# Side-chain replacements in a minibinder against ribosomal protein bL9

The starting design is a helical minibinder of 90 residues that sets its second and fourth helices against strands and neighbouring loops of bacterial large ribosomal subunit protein bL9. All structures and binding effects are computed from modelled interfaces, not measured.

Target sequence: MDVILLEKVGRVGNLGSQVSVKAGYARNYLIPQGKAVPATEENIKHFEARRAELEKVAQSKLDEAQGRADKINDLELTFAAPAGDGGKLFGSVGPRDVAELVTAAGVEVSKSEVKMPGGALRSTGEYEVDIQLHPEVHAVLKLIIIPEE

Starting design: SIDETVEALRRLAEEPEVDVNRVDKAIYRILRGIMRGEVSAERARRLIELARELMRRLAEIKRPTPAQRLLYKILAYLVRELEKVVAAAQ

The two are predicted to dock like this:
């Protein structure tokens, strides 16, 4: 089944590419998600009439993510959390806590954008936390956790 | 560098009002320096004096904001950590 991509789709192609994909993949994923349309003559004409708008939207999303990344990369945050002897936190600092901290510092971040593959932070110390703002844009938050009395 | 941070904190301590955000950033850098062993006892003594001056000024505020209260607590923690640096050099 031939489709026109309305955005970049992994290894399938870029925005505006006409690609042949399995019909189930197109009908059950690409088209319902708004990622592609069938490559009919009418849809080809319609896509070309909208190409500049779709490219502008994609660039705007990238630019917005880059703006947030620049601000996050410039942040240097200290956070006080309840801790016992040896700096072990009574609780933990997870993706939601990091997202709330960065948002409170003036940059909007959701918990789904915070990447913590090692799990939540459980001790005081110095950390670098990865934040994925866009498939092509990431930032690193500099964070120190200190004990709260 | 730690010398640049000491100078930045000195300038912040001389300002008519305590700029919470800029002082927070300086404290982050000092704490990081302490954790990495990059703060000499000489620099630690100077930083204690500056931190205590900022704490005194924050304590004089009659109705401090939550951010000002937090900054005071972070400065108190910083002073204790700097005192450990000084003590370890003696």
């Amino acid at each position: 089944m031939d489709v026109i991509l309305l955005e970049k789709v992994g290894r399938v192609g870029n925005l505006g590419s006409q690609v042949s994909v399995k019909a189930g993949y197109a009908r059950n994923y690409l088209i319902p998600q708004g990622k592609a349309v069938p490559a009919t003559e009418e849809n080809i004409k319609h896509f070309e009439a909208r190409r500049a708008e779709l490219e502008k939207v994609a660039q705007s999303k990238l630019d917005e993510a880059q703006g947030r990344a620049d601000k996050i990369n410039d942040l240097e945050l200290t956070f006080a959390a309840p801790a016992g002897d040896g700096g072990k936190l009574f609780g933990s600092v997870g993706p939601r806590d990091v997202a709330e901290l960065v948002t409170a510092a003036g940059v909007e971040v959701s918990k789904s954008e915070v990447k913590m593959p090692g799990g939540a932070l459980r001790s005081t110390g110095e950390y670098e936390v990865d934040i994925q703002l866009h498939p092509e844009v990431h930032a690193v938050l500099k964070l120190i956790i200190i004990p709260e009395e | 560098s730690i010398d640049e941070t000491v100078e930045a904190l000195r300038r912040l301590a001389e300002e008519p009002e305590v700029d919470v955000n800029r002082v927070d950033k300086a404290i982050y850098r000092i704490l990081r320096g302490i954790m990495r062993g990059e703060v000499s006892a000489e620099r630690a003594r100077r930083l204690i004096e500056l931190a205590r001056e900022l704490m005194r000024r924050l304590a004089e505020i009659k109705r401090p904001t939550p951010a000002q209260r937090l900054l005071y607590k972070i400065l108190a923690y910083l002073v204790r950590e700097l005192e450990k640096v000084v003590a370890a050099a003696q």

On binder helix 2, Y28 lies across target E76, L77, K142, L143 and I144, while L31 and M35 also meet target I144. Around them, K25 forms a salt bridge with target D74, R29 and R32 with target E76, and R36 with target E126. From helix 4, I74 rests on target T78 and I146, and Y77 on target I146 and P147.

## 1. K25->R/R43->Q/A76->K

The K25->R/R43->Q/A76->K replacements enhance predicted affinity and are carried forward. R25 keeps the lysine's salt bridge and backbone hydrogen bond to target D74 and adds a bridge to target E76. Binder positions 43 and 76 make no steady contact, so the broad guanidinium group spanning both acids is the likeliest cause, though it is not tested alone.

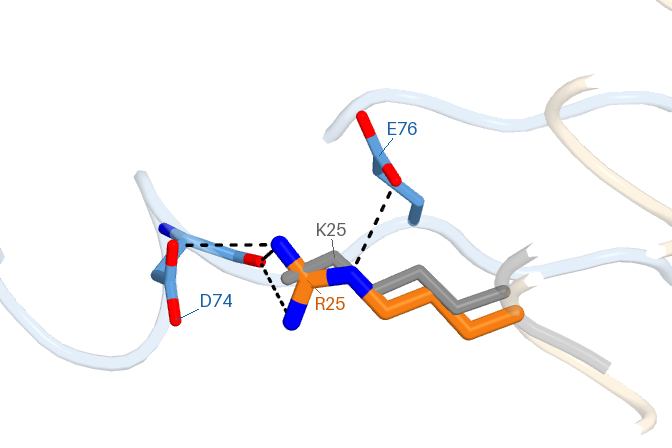
K25->R beside target D74 and E76, with the old side chain gray, the new one orange and target residues blue. Dashes in these pictures mark polar contacts in a single prediction; the discussion ignores those that don't recur across predictions.

## 2. R32->T

The R32->T variant's computed affinity is far lower than that of the best design so far. Arginine pairs with target E76 and lies against E126, whereas threonine only grazes target E126 and I144. It probably lacks the reach and charge for this acidic patch.

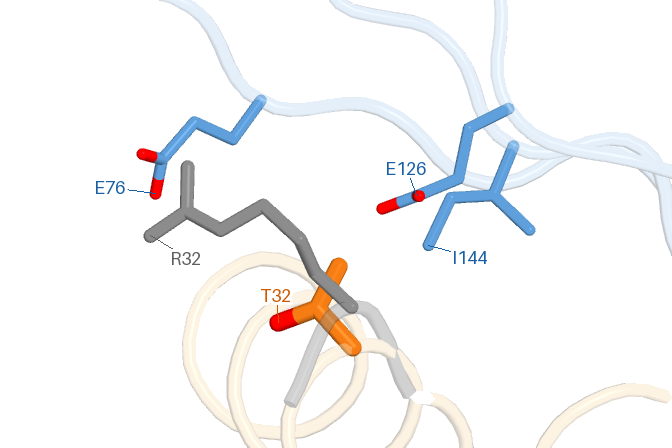
R32->T with target E76, E126 and I144.

## 3. R25->N/L70->V

With R25->N/L70->V, predicted binding gets worse. N25 hydrogen-bonds to target E76 but gives up the salt bridges, and V70 loses a faint contact with target A80. The lost charge plausibly matters more, although the effects are not separated.

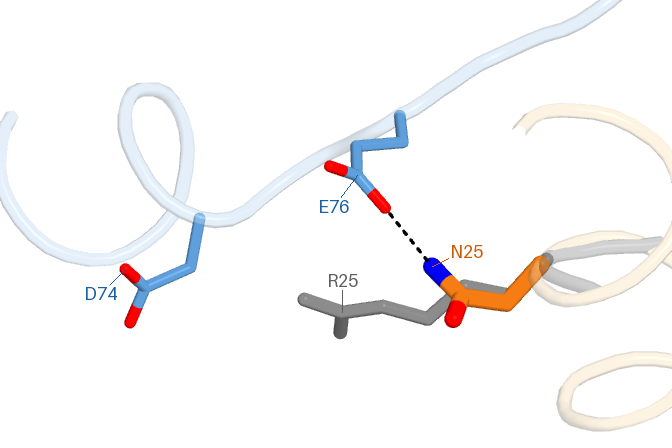
R25->N with target D74 and E76.

## 4. I30->S/L31->I

Once I30->S/L31->I is made, the modelled interaction is strengthened, and both replacements are kept. I31 touches target I146 as well as I144, suggesting that its branching suits this hydrophobic strand surface. Position 30 has no steady contact before or after, and its contribution is unknown.

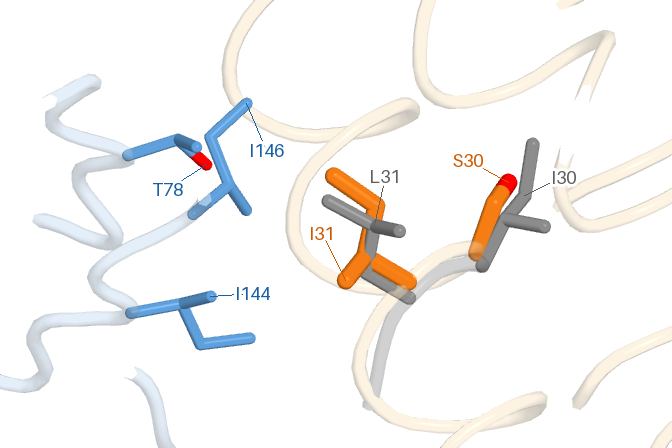
I30->S/L31->I with target T78, I144 and I146.

## 5. L70->M/Y77->R

Should L70->M/Y77->R be adopted, the target is expected to be held far more weakly. No reliable binding arrangement emerges. Y77 previously covered target I146 and P147 while L70 only brushed target A80, so exchanging the ring for a charge is the more likely cause.

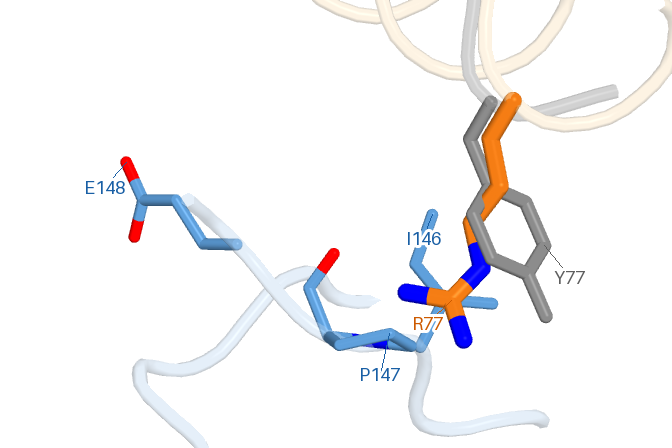
Y77->R, laid onto the earlier design's pose, with target I146, P147 and E148.

## 6. I74->Q

The I74->Q replacement greatly reduces predicted affinity. Isoleucine sits against target T78 and I146, but glutamine hardly meets either. Its polar amide appears to sacrifice packing without gaining a hydrogen bond.

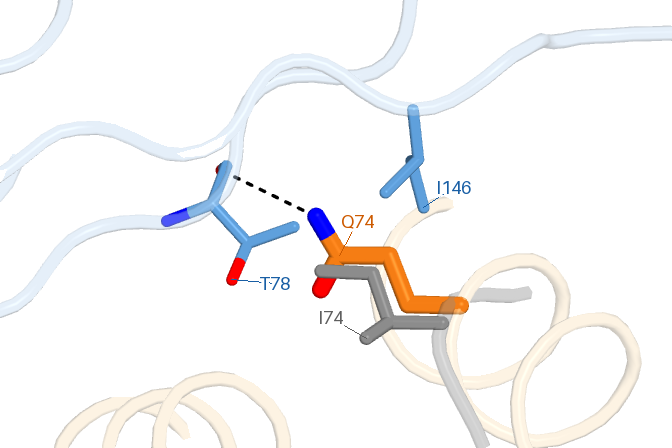
I74->Q with target T78 and I146.

## 7. Y28->D/Y77->L

The Y28->D/Y77->L variant's computed affinity is far lower than that of the best design so far, and its placement is uncertain. Both interface tyrosines are removed, and aspartate would bring a negative charge near target E76. Either replacement could be responsible.

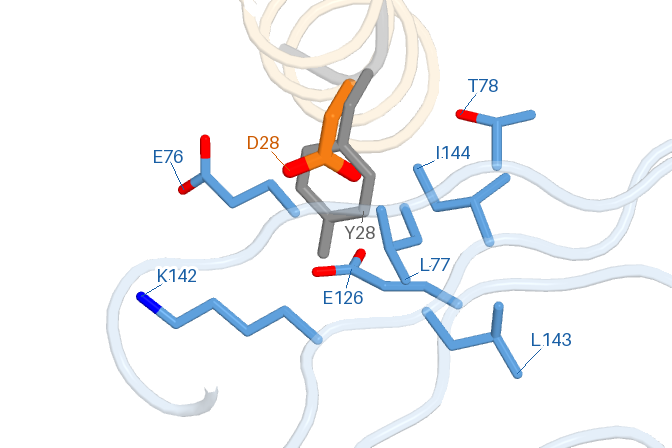
Y28->D, laid onto the earlier design's pose, with target E76, L77, K142, L143 and I144.

## 8. R32->H

When it comes to R32->H, predicted binding gets worse. Histidine hydrogen-bonds to target E126 but loses the bridge to E76. Binder R36 also loses its bridge to target E126, and I31 its contact with target I146. The new hydrogen bond may explain why histidine costs less than threonine.

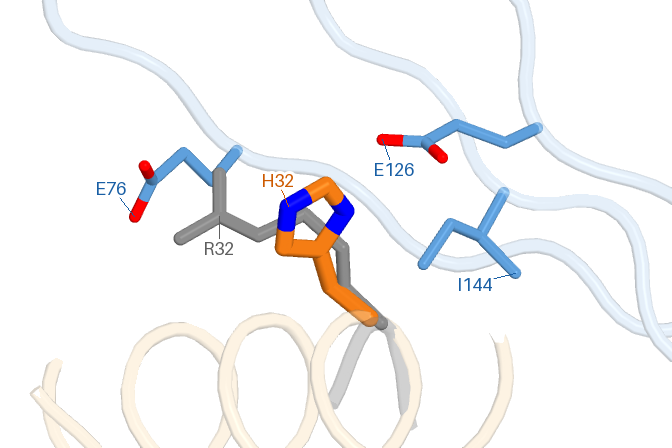
R32->H with target E76, E126 and I144.

## 9. Y28->K/R36->N

Once Y28->K/R36->N is made, the modelled interaction is severely undermined, leaving no dependable pose. Lysine probably cannot reproduce the ring's broad contact with the target strands, and asparagine has no charge to pair with target E126. This variant does not separate the two effects.

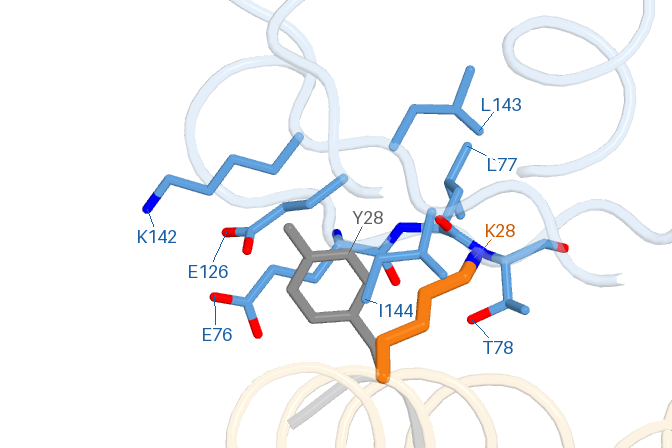
Y28->K, laid onto the earlier design's pose, with target E76, L77, K142, L143 and I144.

## 10. I74->K

With I74->K adopted, the target is predicted to be held more tightly, and this becomes the best design so far. Lysine retains the packing against target T78 and I146 and hydrogen-bonds to both the side chain and backbone of T78. Binder D24 also gains a hydrogen bond to that threonine, and Y28 now rests against it. Unlike glutamine, lysine seems to have enough hydrocarbon length to pack while its tip reaches polar partners.

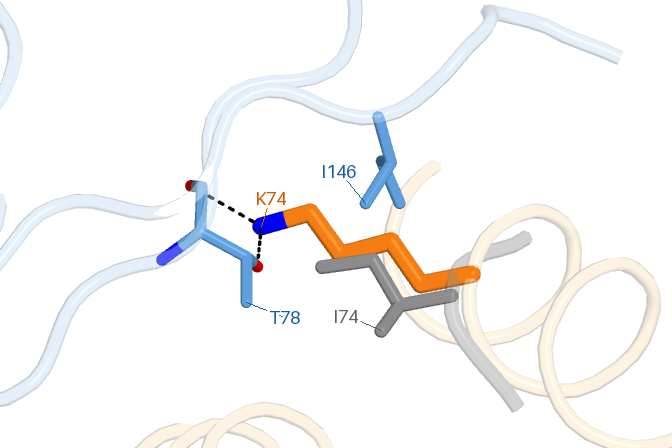
I74->K with target T78 and I146.

## 11. Y28->M

The Y28->M replacement sharply reduces predicted affinity, and the binder cannot be placed with confidence. This variant isolates Y28, which spans target E76 to T78 and K142 to I144. A flexible hydrophobic chain is apparently no substitute for its flat ring.

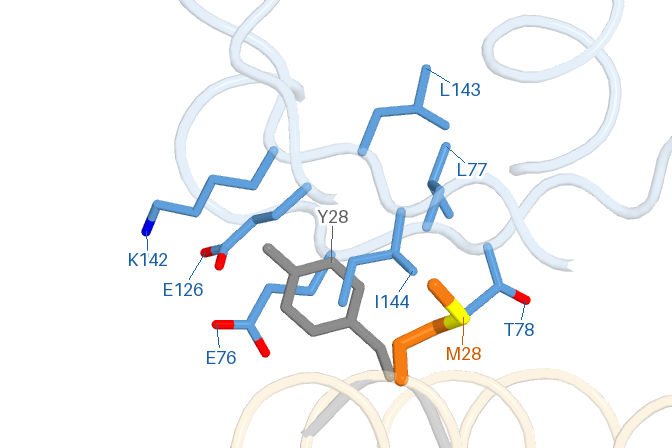
Y28->M, laid onto the earlier design's pose, with target E76 to T78 and K142 to I144.

## 12. D24->N/R32->Y/R80->K

The D24->N/R32->Y/R80->K variant's computed affinity is far lower, with no trustworthy pose. In the best design so far, D24 bonds to target T78, R32 pairs with target E76, and R80 pairs with target E149. Losing R32 is a plausible cause given variants 2 and 8, but the other replacements may contribute.

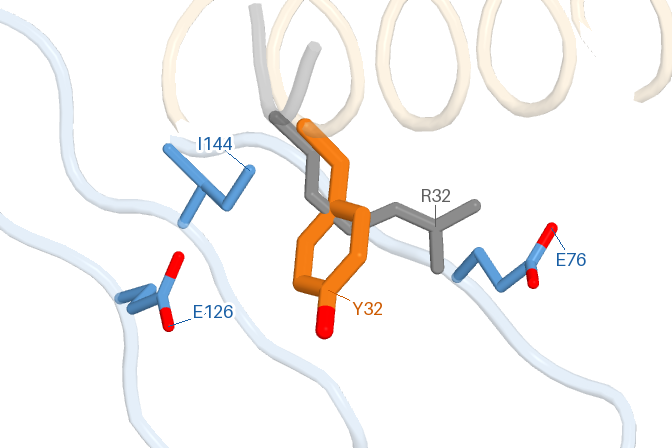
R32->Y with target E76, E126 and I144.

## 13. R25->Y

With R25->Y, predicted binding gets much worse. Tyrosine still leans on target E76, but the salt bridges to target D74 and E76 and the hydrogen bond to the D74 backbone disappear. This site appears to need charge and hydrogen bonding more than bulk.

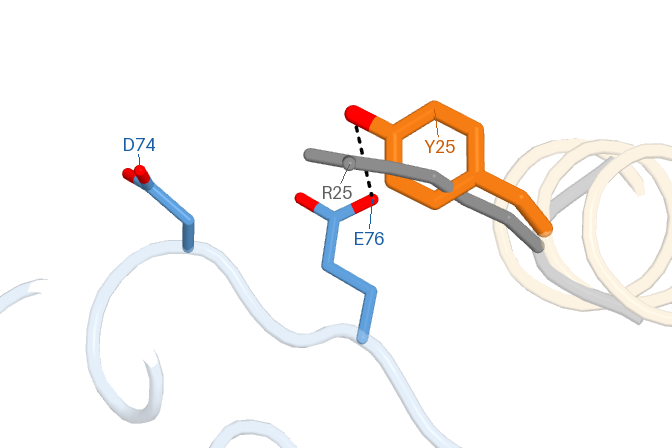
R25->Y with target D74 and E76.

## 14. R36->Q/R80->H

Once R36->Q/R80->H is made, the modelled interaction stays about as strong as in the best design so far, and the replacements are not kept. The bridges from R36 to target E126 and from R80 to target E149 are lost, while binder R32 switches its bridge from target E76 to E126. These outer pairs seem dispensable, perhaps partly because R32 compensates.

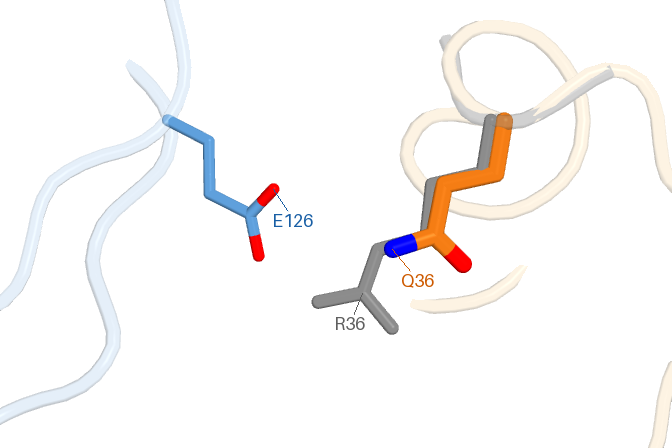
R36->Q with target E126.

## 15. R25->H/Y28->D/R32->F

Should R25->H/Y28->D/R32->F be adopted, the target is expected to be held far more weakly. F32 takes over the surface that Y28 covered, D28 contacts target L77 and T78, and H25 has no steady partner. Refilling the aromatic site apparently cannot offset the combined changes, which remove two arginines from an acidic region.

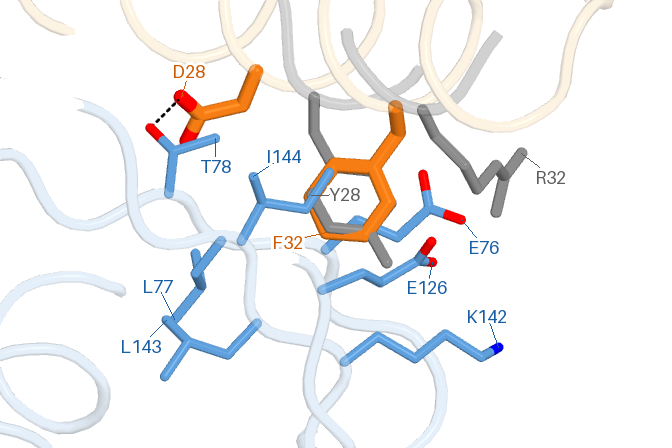
Y28->D/R32->F with target E76 to T78, E126 and K142 to I144.

## 16. Y77->K/R80->N

The Y77->K/R80->N replacements greatly reduce predicted affinity, and no convincing pose is found. Because R80 is replaced at no evident cost in variant 14, the likelier cause is removal of the tyrosine ring from target I146 and P147.

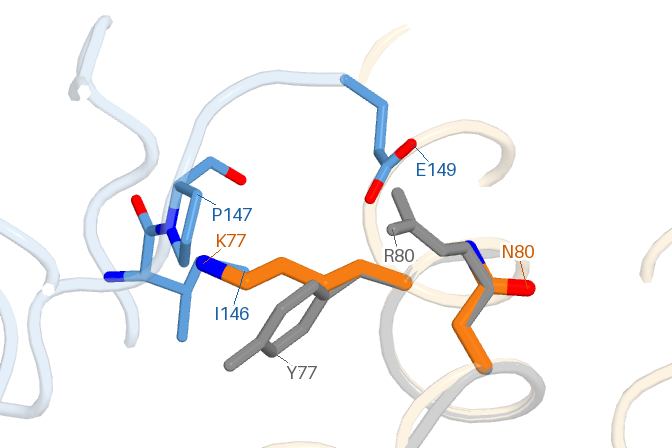
Y77->K/R80->N, laid onto the earlier design's pose, with target I146, P147 and E149.

## 17. R29->H/K74->Y/Y77->L

The R29->H/K74->Y/Y77->L variant's computed affinity is far lower than that of the best design so far, and the binder shifts. H29 trades a salt bridge with target E76 for a hydrogen bond. Y74 reaches target F79 and A80 but loses the hydrogen bonds to T78, while binder L77 touches target I146 without P147. No single replacement can be assigned the loss.

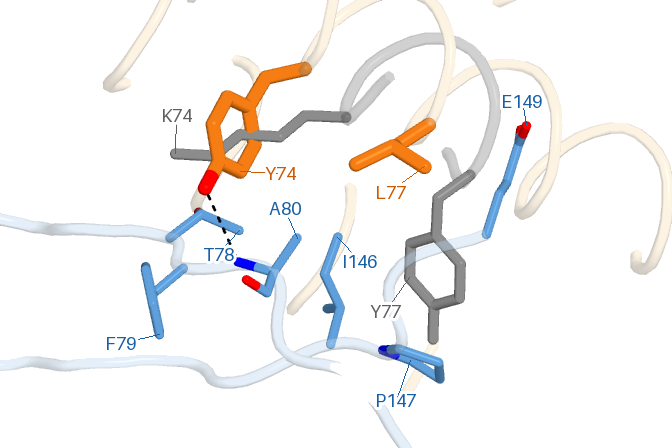
K74->Y/Y77->L with target T78, F79, A80, I146, P147 and E149.

## The final design and what the target favors

The best design overall is variant 10, which carries K25->R/I30->S/L31->I/R43->Q/I74->K/A76->K. It has a confidently modelled interface and is predicted to bind far better than the start.

Final design: SIDETVEALRRLAEEPEVDVNRVDRAIYRSIRGIMRGEVSAEQARRLIELARELMRRLAEIKRPTPAQRLLYKKLKYLVRELEKVVAAAQ

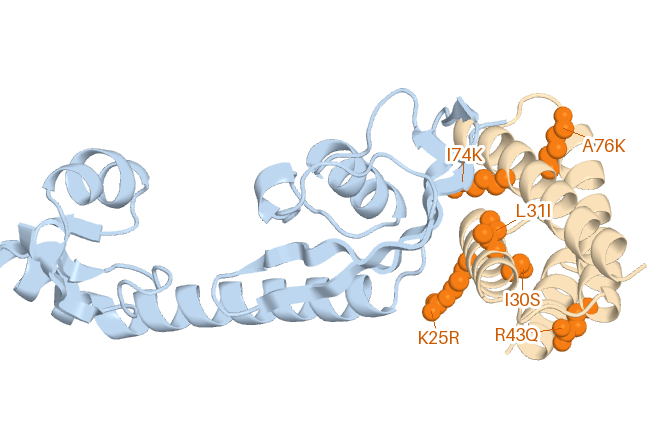
The final complex, with the target pale blue, the binder pale orange and side chains that differ from the start as orange spheres.

The predictions favor a core of tyrosine at binder position 28, lying across the target strands, and tyrosine at 77 over target I146 and P147, although 77 is only ever changed alongside other positions. Isoleucine at 31 probably extends this hydrophobic contact. At 74 they favor lysine, which both packs and hydrogen-bonds at target T78. Arginines at 25 and 32 suit the acidic patch of target D74, E76 and E126, whereas those at 36 and 80 appear more replaceable.

The predictions argue against non-aromatic side chains at 28 and 77, uncharged ones at 25 and 32, and a polar residue at 74 that gives up packing without making a hydrogen bond.